Client: The target is an EF-Tu/IF-2/RF-3 family GTPase from Eubacteriales: MRLFDFLKKTKTDVELYYEEREKQERNASSFCNFGENETFRLTVQDAFSIFGRGTVVVGKIEYGTIKVGDILTLQRIDGTSREVSVMRIELFRKMVNTASAGENVGILLGEIGRNQVGKEDILIK

The starting nanobody is: EVQLVESGGGTVQPGGSLRLSCEVSGTDISTRSTGWDRQAPGKQRELVATIIGEDFTFYADSVKGRFAISRDKDKNTVYLEMNNLKPEDTAVYYCDVAELFVENPEAGTSWGQGTQVTVSS

Predicted complex (target, then binder):
Amino acid sequence: MRLFDFLKKTKTDVELYYEEREKQERNASSFCNFGENETFRLTVQDAFSIFGRGTVVVGKIEYGTIKVGDILTLQRIDGTSREVSVMRIELFRKMVNTASAGENVGILLGEIGRNQVGKEDILIK
Amino acid sequence: EVQLVESGGGTVQPGGSLRLSCEVSGTDISTRSTGWDRQAPGKQRELVATIIGEDFTFYADSVKGRFAISRDKDKNTVYLEMNNLKPEDTAVYYCDVAELFVENPEAGTSWGQGTQVTVSS
Repeated sequence: MRLFDFLKKTKTDVELYYEEREKQERNASSFCNFGENETFRLTVQDAFSIFGRGTVVVGKIEYGTIKVGDILTLQRIDGTSREVSVMRIELFRKMVNTASAGENVGILLGEIGRNQVGKEDILIK
Repeated sequence: EVQLVESGGGTVQPGGSLRLSCEVSGTDISTRSTGWDRQAPGKQRELVATIIGEDFTFYADSVKGRFAISRDKDKNTVYLEMNNLKPEDTAVYYCDVAELFVENPEAGTSWGQGTQVTVSS
């Protein structure tokens, strides 16, 4: 059996591409509608406290932007939620005033203790 | 005060592996940003990898998939596993520990004296 015999299936490949594209468009449309009410989203990958400073969460910004002074909604994995404030933002050794999708950040949160946030919690605005 | 002692450098062939260690004293790494920078001859020091918290990591594009940073809180030690080493990885590697959320990041960062890594063909 020769390795190149599979190259003769080009017509079915085109049909499969169109099928997959239609599925992706359907899924993307549903996903896009879900996100219209959020201008920022980050899933907490880790959290810890800094004595005298407050609670830090770290994660990658999934979409949108934040700035120092923003009020975010913390959605806990147990289904509860509360508002928290962005006190400081850090991009690995650089304190910044704003950050955007794709960036890995540390966020110093106000008005919240370490035991009130955990891994997998979601920050949205 | 804060002291950082690097070890594990050396000379390897291309494709080889090394594991760097950095023992930290004088501060607790669990609430700090810790990491590794490197400086090749005639080049500026560049960030290689950093870790915050338990496993929140960042890597320079040039080392993604080849290097792995980790730390042991009980030993207050930071590690860099370097795999598939290339000649362009030849540099002095510096361990760093940095305070988070400070106005002057240079003043909040402590550095080791460095360990030489040489990848020779």

Consultant: Every structure and binding outcome here is predicted rather than measured.

Client: Binder G53, numbered sequentially, sits in CDR2 and grazes target D46 and F48. With G53S alone, does binding stay the same?

Consultant: No, it is predicted to decrease. The mutant cannot be placed reliably on the target, so contacts offer no explanation.

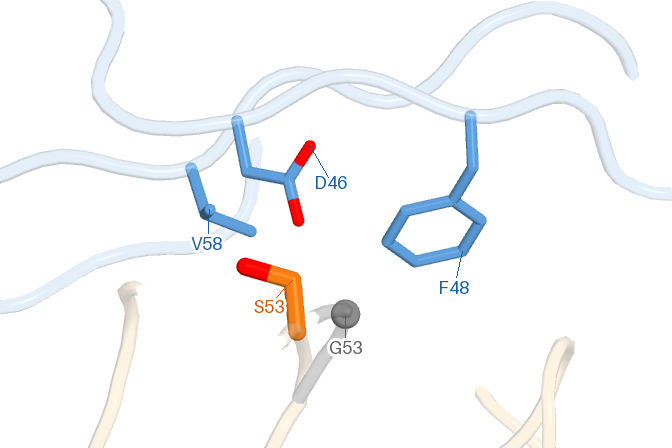
G53S overlaid on the earlier pose near target D46, F48 and V58, with the old side chain gray, the new orange and target residues blue. Each close-up shows one of several predicted models, with close polar atoms joined by dashes; the description keeps to bonds found in a majority of the models.

Client: I52 in CDR2 rests against target F48 and F92. Does I52V hurt or help?

Consultant: It helps predicted binding greatly, and this mutant becomes the incumbent, the design to build on. Valine keeps both contacts, while binder S33 and L100 reach target F92 and binder D55 forms a salt bridge with target K119. The smaller side chain may let its neighbors settle closer.

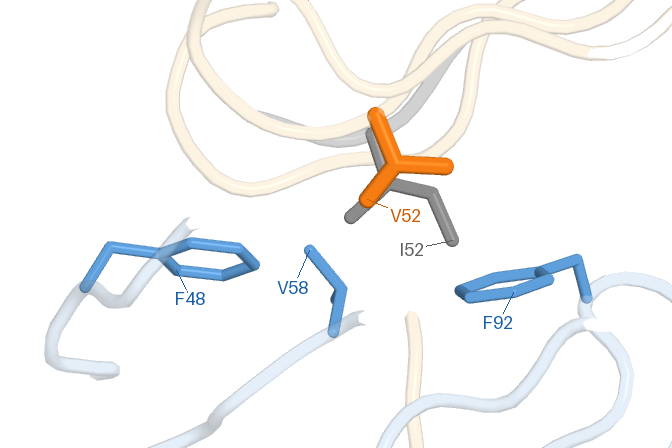
I52V beside target F48, V58 and F92.

Client: F58 in CDR2 touches target F92 and N104. What is the impact of F58N?

Consultant: Positive in the prediction, so it is kept. The pose shifts, and asparagine retains target F92 while hydrogen-bonding to N104, including its backbone. Binder L47 gains target F92 and R93, though binder D37 loses its salt bridge to that arginine. A small amide probably suits this polar spot better than a ring.

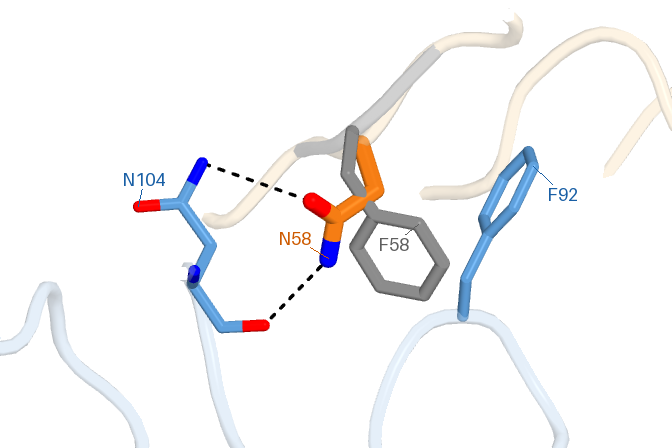
F58N near target F92 and N104, with the old binder overlaid on the new pose.

Client: E54 in CDR2 forms a salt bridge with target K119. Is E54D a downgrade?

Consultant: No, it is modelled as a lateral move, and the incumbent stays. Aspartate makes the same bridge, suggesting that either acid's length will do.

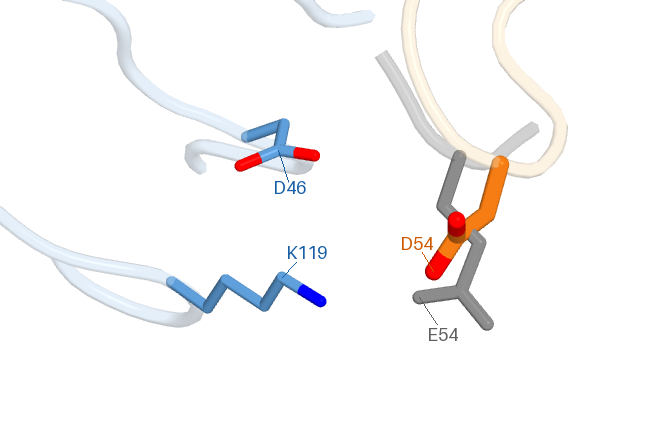
E54D beside target D46 and K119.

Client: E103 in CDR3 lies against target M95. If E103D is the only difference, is binding unchanged?

Consultant: Yes, predicted binding is similar, so E103 stays. Aspartate trades that contact for a salt bridge with target R88, while binder N58 loses a hydrogen bond to target N104. These changes may cancel.

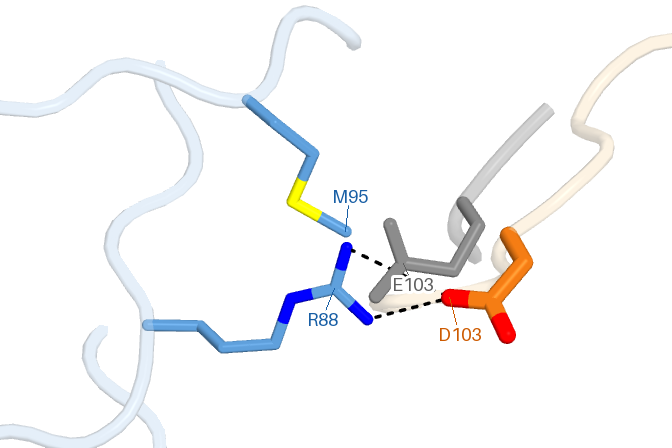
E103D beside target R88 and M95.

Client: T50 in CDR2 contacts target F92 and R93. Does T50D help or hurt?

Consultant: Neither, by prediction, and it is not adopted. Aspartate keeps target F92 and pairs with the charge of R93, but binder N58 loses its bond to the target N104 backbone, perhaps offsetting the gain.

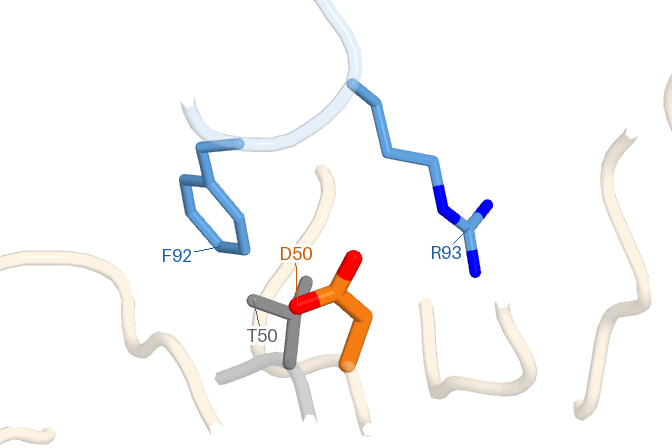
T50D beside target F92 and R93.

Client: S33 in CDR1 touches and hydrogen-bonds to target R93. How would you describe the effect of S33L?

Consultant: Negative, the prediction says, so serine stays. Leucine still touches target R93 but cannot make that bond. Binder T50 and A98 lose contact with the arginine, although binder D37 regains its salt bridge. A small polar residue seems to accommodate it better.

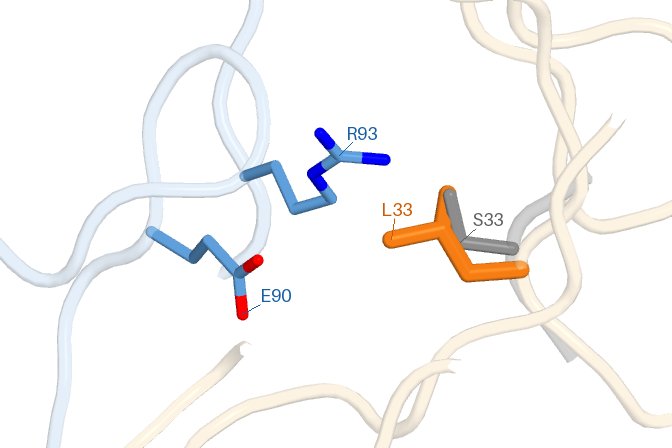
S33L beside target E90 and R93.

Client: F56 in CDR2 covers target Q45, V58, G59, N104 and V105. Should F56V count as a downgrade?

Consultant: No, it is a predicted upgrade and the new incumbent. Valine keeps only target Q45, V58 and N104, but binder T31 now reaches target F48, and binder V52 reaches target V58. Less bulk plausibly lets the loops sit better against the target's strands.

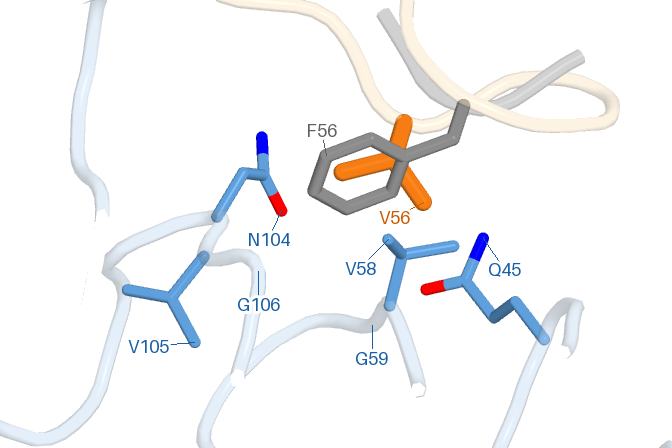
F56V among target Q45, V58, G59, N104 and V105.

Client: Binder G53 now brushes target D46 and V58. Would binding remain the same with G53R?

Consultant: Yes, it is expected to be about the same, so glycine stays. Arginine lies against target D46 and F48 and forms a salt bridge with the former. In exchange, binder V52 loses target V58, and binder E54 loses its backbone hydrogen bond to target D46. The bridge may repay the cost of adding a side chain, as serine could not.

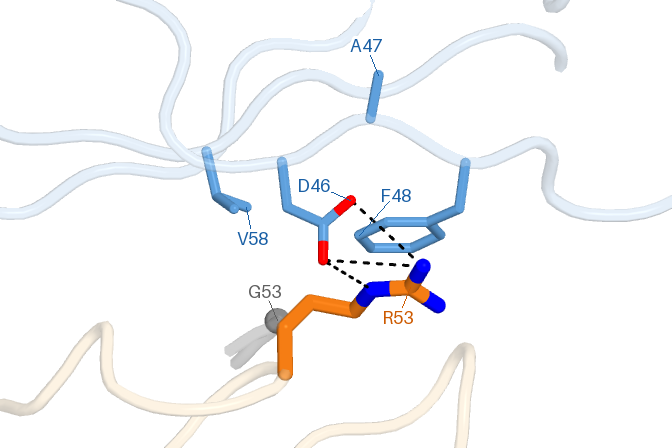
G53R beside target D46, A47, F48 and V58.

Client: Binder N58 touches target F92 and hydrogen-bonds to the target N104 backbone. Is N58Y a help or a hindrance?

Consultant: It hurts predicted binding badly and is dropped. Tyrosine keeps target F92 but loses the bond, and binder L47 and T50 come away from F92, with L47 also losing target R93. The ring probably disrupts the surrounding fit, consistent with phenylalanine also trailing asparagine.

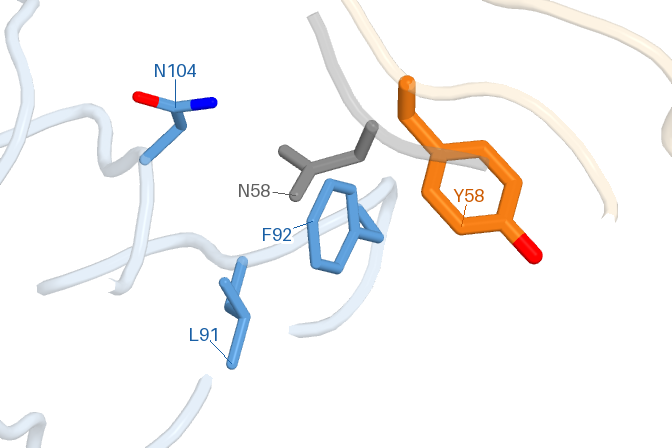
N58Y beside target L91, F92 and N104.

Client: Binder V56 sits against target Q45, V58 and N104. What impact does V56Y have?

Consultant: A strongly negative one on computed binding, so valine stays. Tyrosine keeps those contacts, adds target G59, and hydrogen-bonds to target N104 and the V105 backbone. Those contacts do not explain the drop, though both aromatics losing to valine suggests that bulk is costly here.

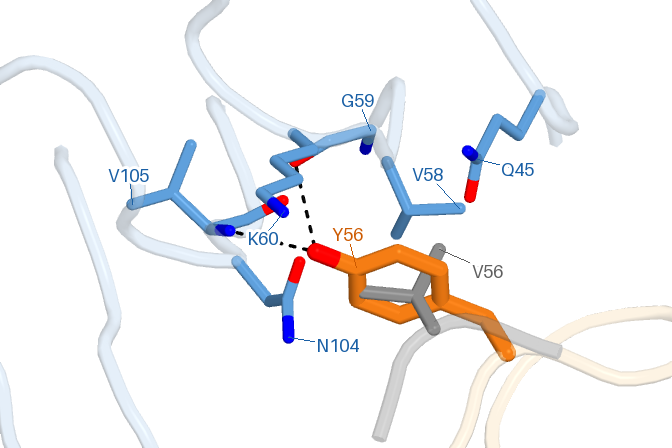
V56Y among target Q45, V58, G59, N104 and V105.

Client: Y59 in CDR2 only skims target F92. Is Y59W a step down from the incumbent?

Consultant: No, a predicted step sideways, and it is not kept. Tryptophan touches and hydrogen-bonds to target Y17, outside the main site, where contact apparently adds little.

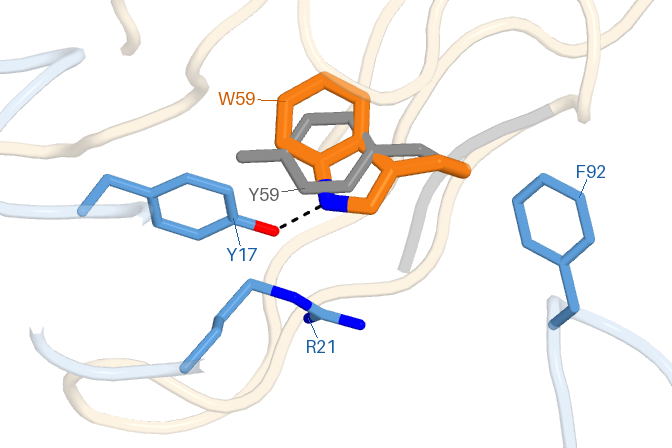
Y59W near target Y17, R21 and F92, with the old binder overlaid on the new pose.

Client: L100 in CDR3 leans on target F48 and I50. Does binding hold steady with L100G alone?

Consultant: No, it is predicted to fall, so leucine stays. Glycine makes no stable contact, and binder T31 also loses target F48. Binder F101 and V102 gain contacts, but these seemingly cannot replace leucine's cover of the hydrophobic patch.

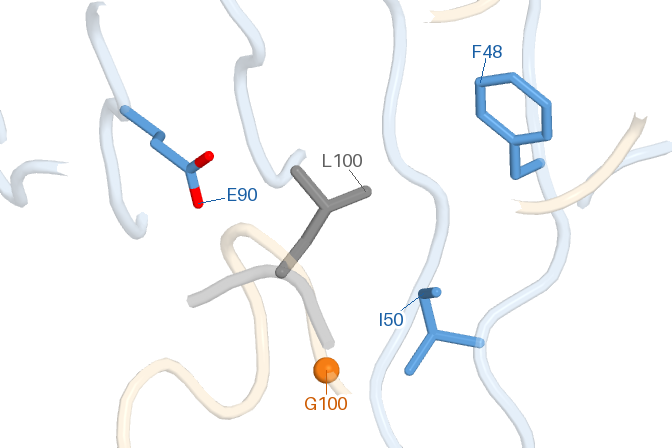
L100G beside target F48, I50 and E90.

Client: S30 in CDR1 hardly reaches target F48. Does S30Y hurt or help?

Consultant: Neither, as modelled, and the incumbent stands. Despite some contact changes elsewhere, tyrosine also just grazes target F48, so the position is probably too peripheral to matter much.

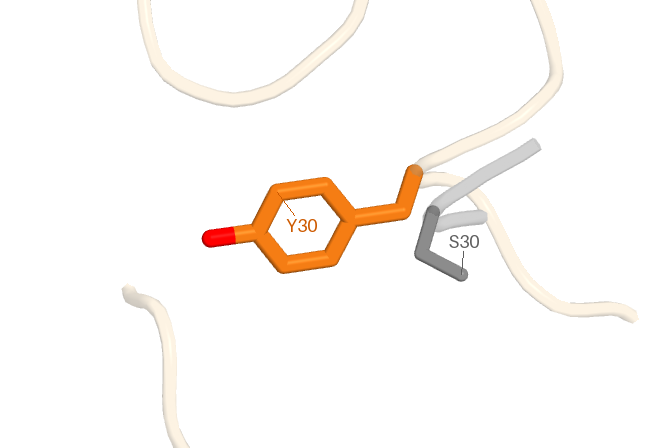
S30Y, with no target residue near enough to be drawn.

Client: Binder N58 has its contact with target F92 and its bond to the target N104 backbone. What is the effect of N58D?

Consultant: Negative for predicted binding, so asparagine stays. Aspartate keeps target F92 but loses the bond. It is similar in size yet lacks the amide's hydrogen-bond donor, which suggests that smallness alone is not enough. Its charge may also be unwelcome.

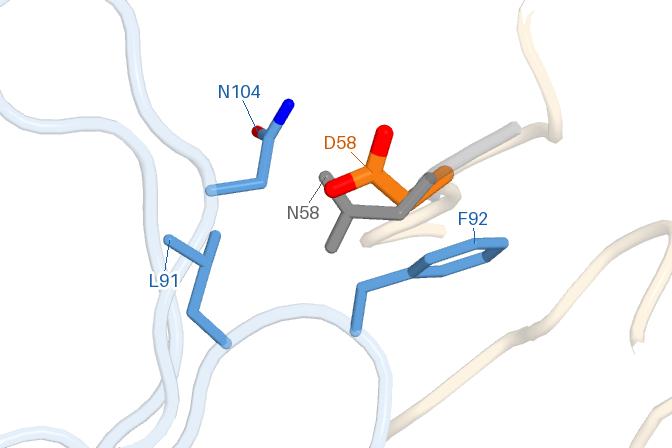
N58D beside target L91, F92 and N104.

Client: Which design comes out best overall?

Consultant: The one carrying the substitutions I52V, F56V and F58N, which has a confidently modelled interface and is predicted to bind far better than the start: EVQLVESGGGTVQPGGSLRLSCEVSGTDISTRSTGWDRQAPGKQRELVATIVGEDVTNYADSVKGRFAISRDKDKNTVYLEMNNLKPEDTAVYYCDVAELFVENPEAGTSWGQGTQVTVSS

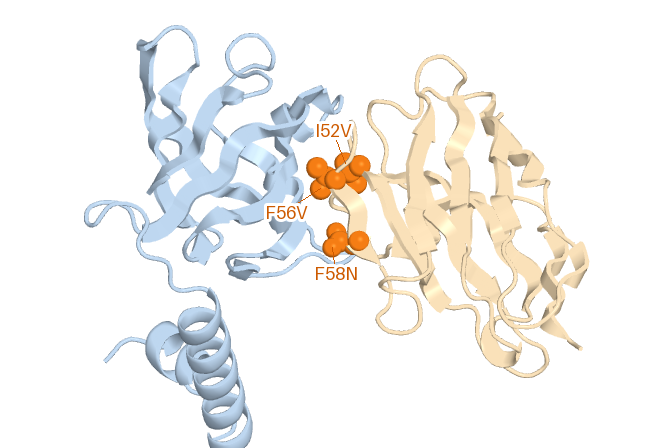
The final complex, with the target pale blue, the binder pale orange and side chains that differ from the start as orange spheres.

Client: What does this target want from a binder?

Consultant: The predictions favor a compact CDR2. That means valine at 52 against target F48 and V58, valine at 56 against target Q45, V58 and N104, and asparagine at 58, touching target F92 and bonding to the N104 backbone.

They also favor hydrophobic binder L100 over target F48 and I50, and small, polar binder S33 beside target R93. Binder F101 lies across target V56, R88 to E90 and G106 to L108, while binder D96, E54 and K73 form salt bridges with target R93, K119 and D46, respectively. Either acid serves at 54, but no substitution tests binder F101, D96 or K73.

The predictions argue against aromatics at binder 56 or 58, aspartate at 58, leucine at 33, serine at 53 and glycine at 100. New salt bridges from binder 50, 53 or 103 bring no clear gain, so fit appears to matter more than extra charge pairs.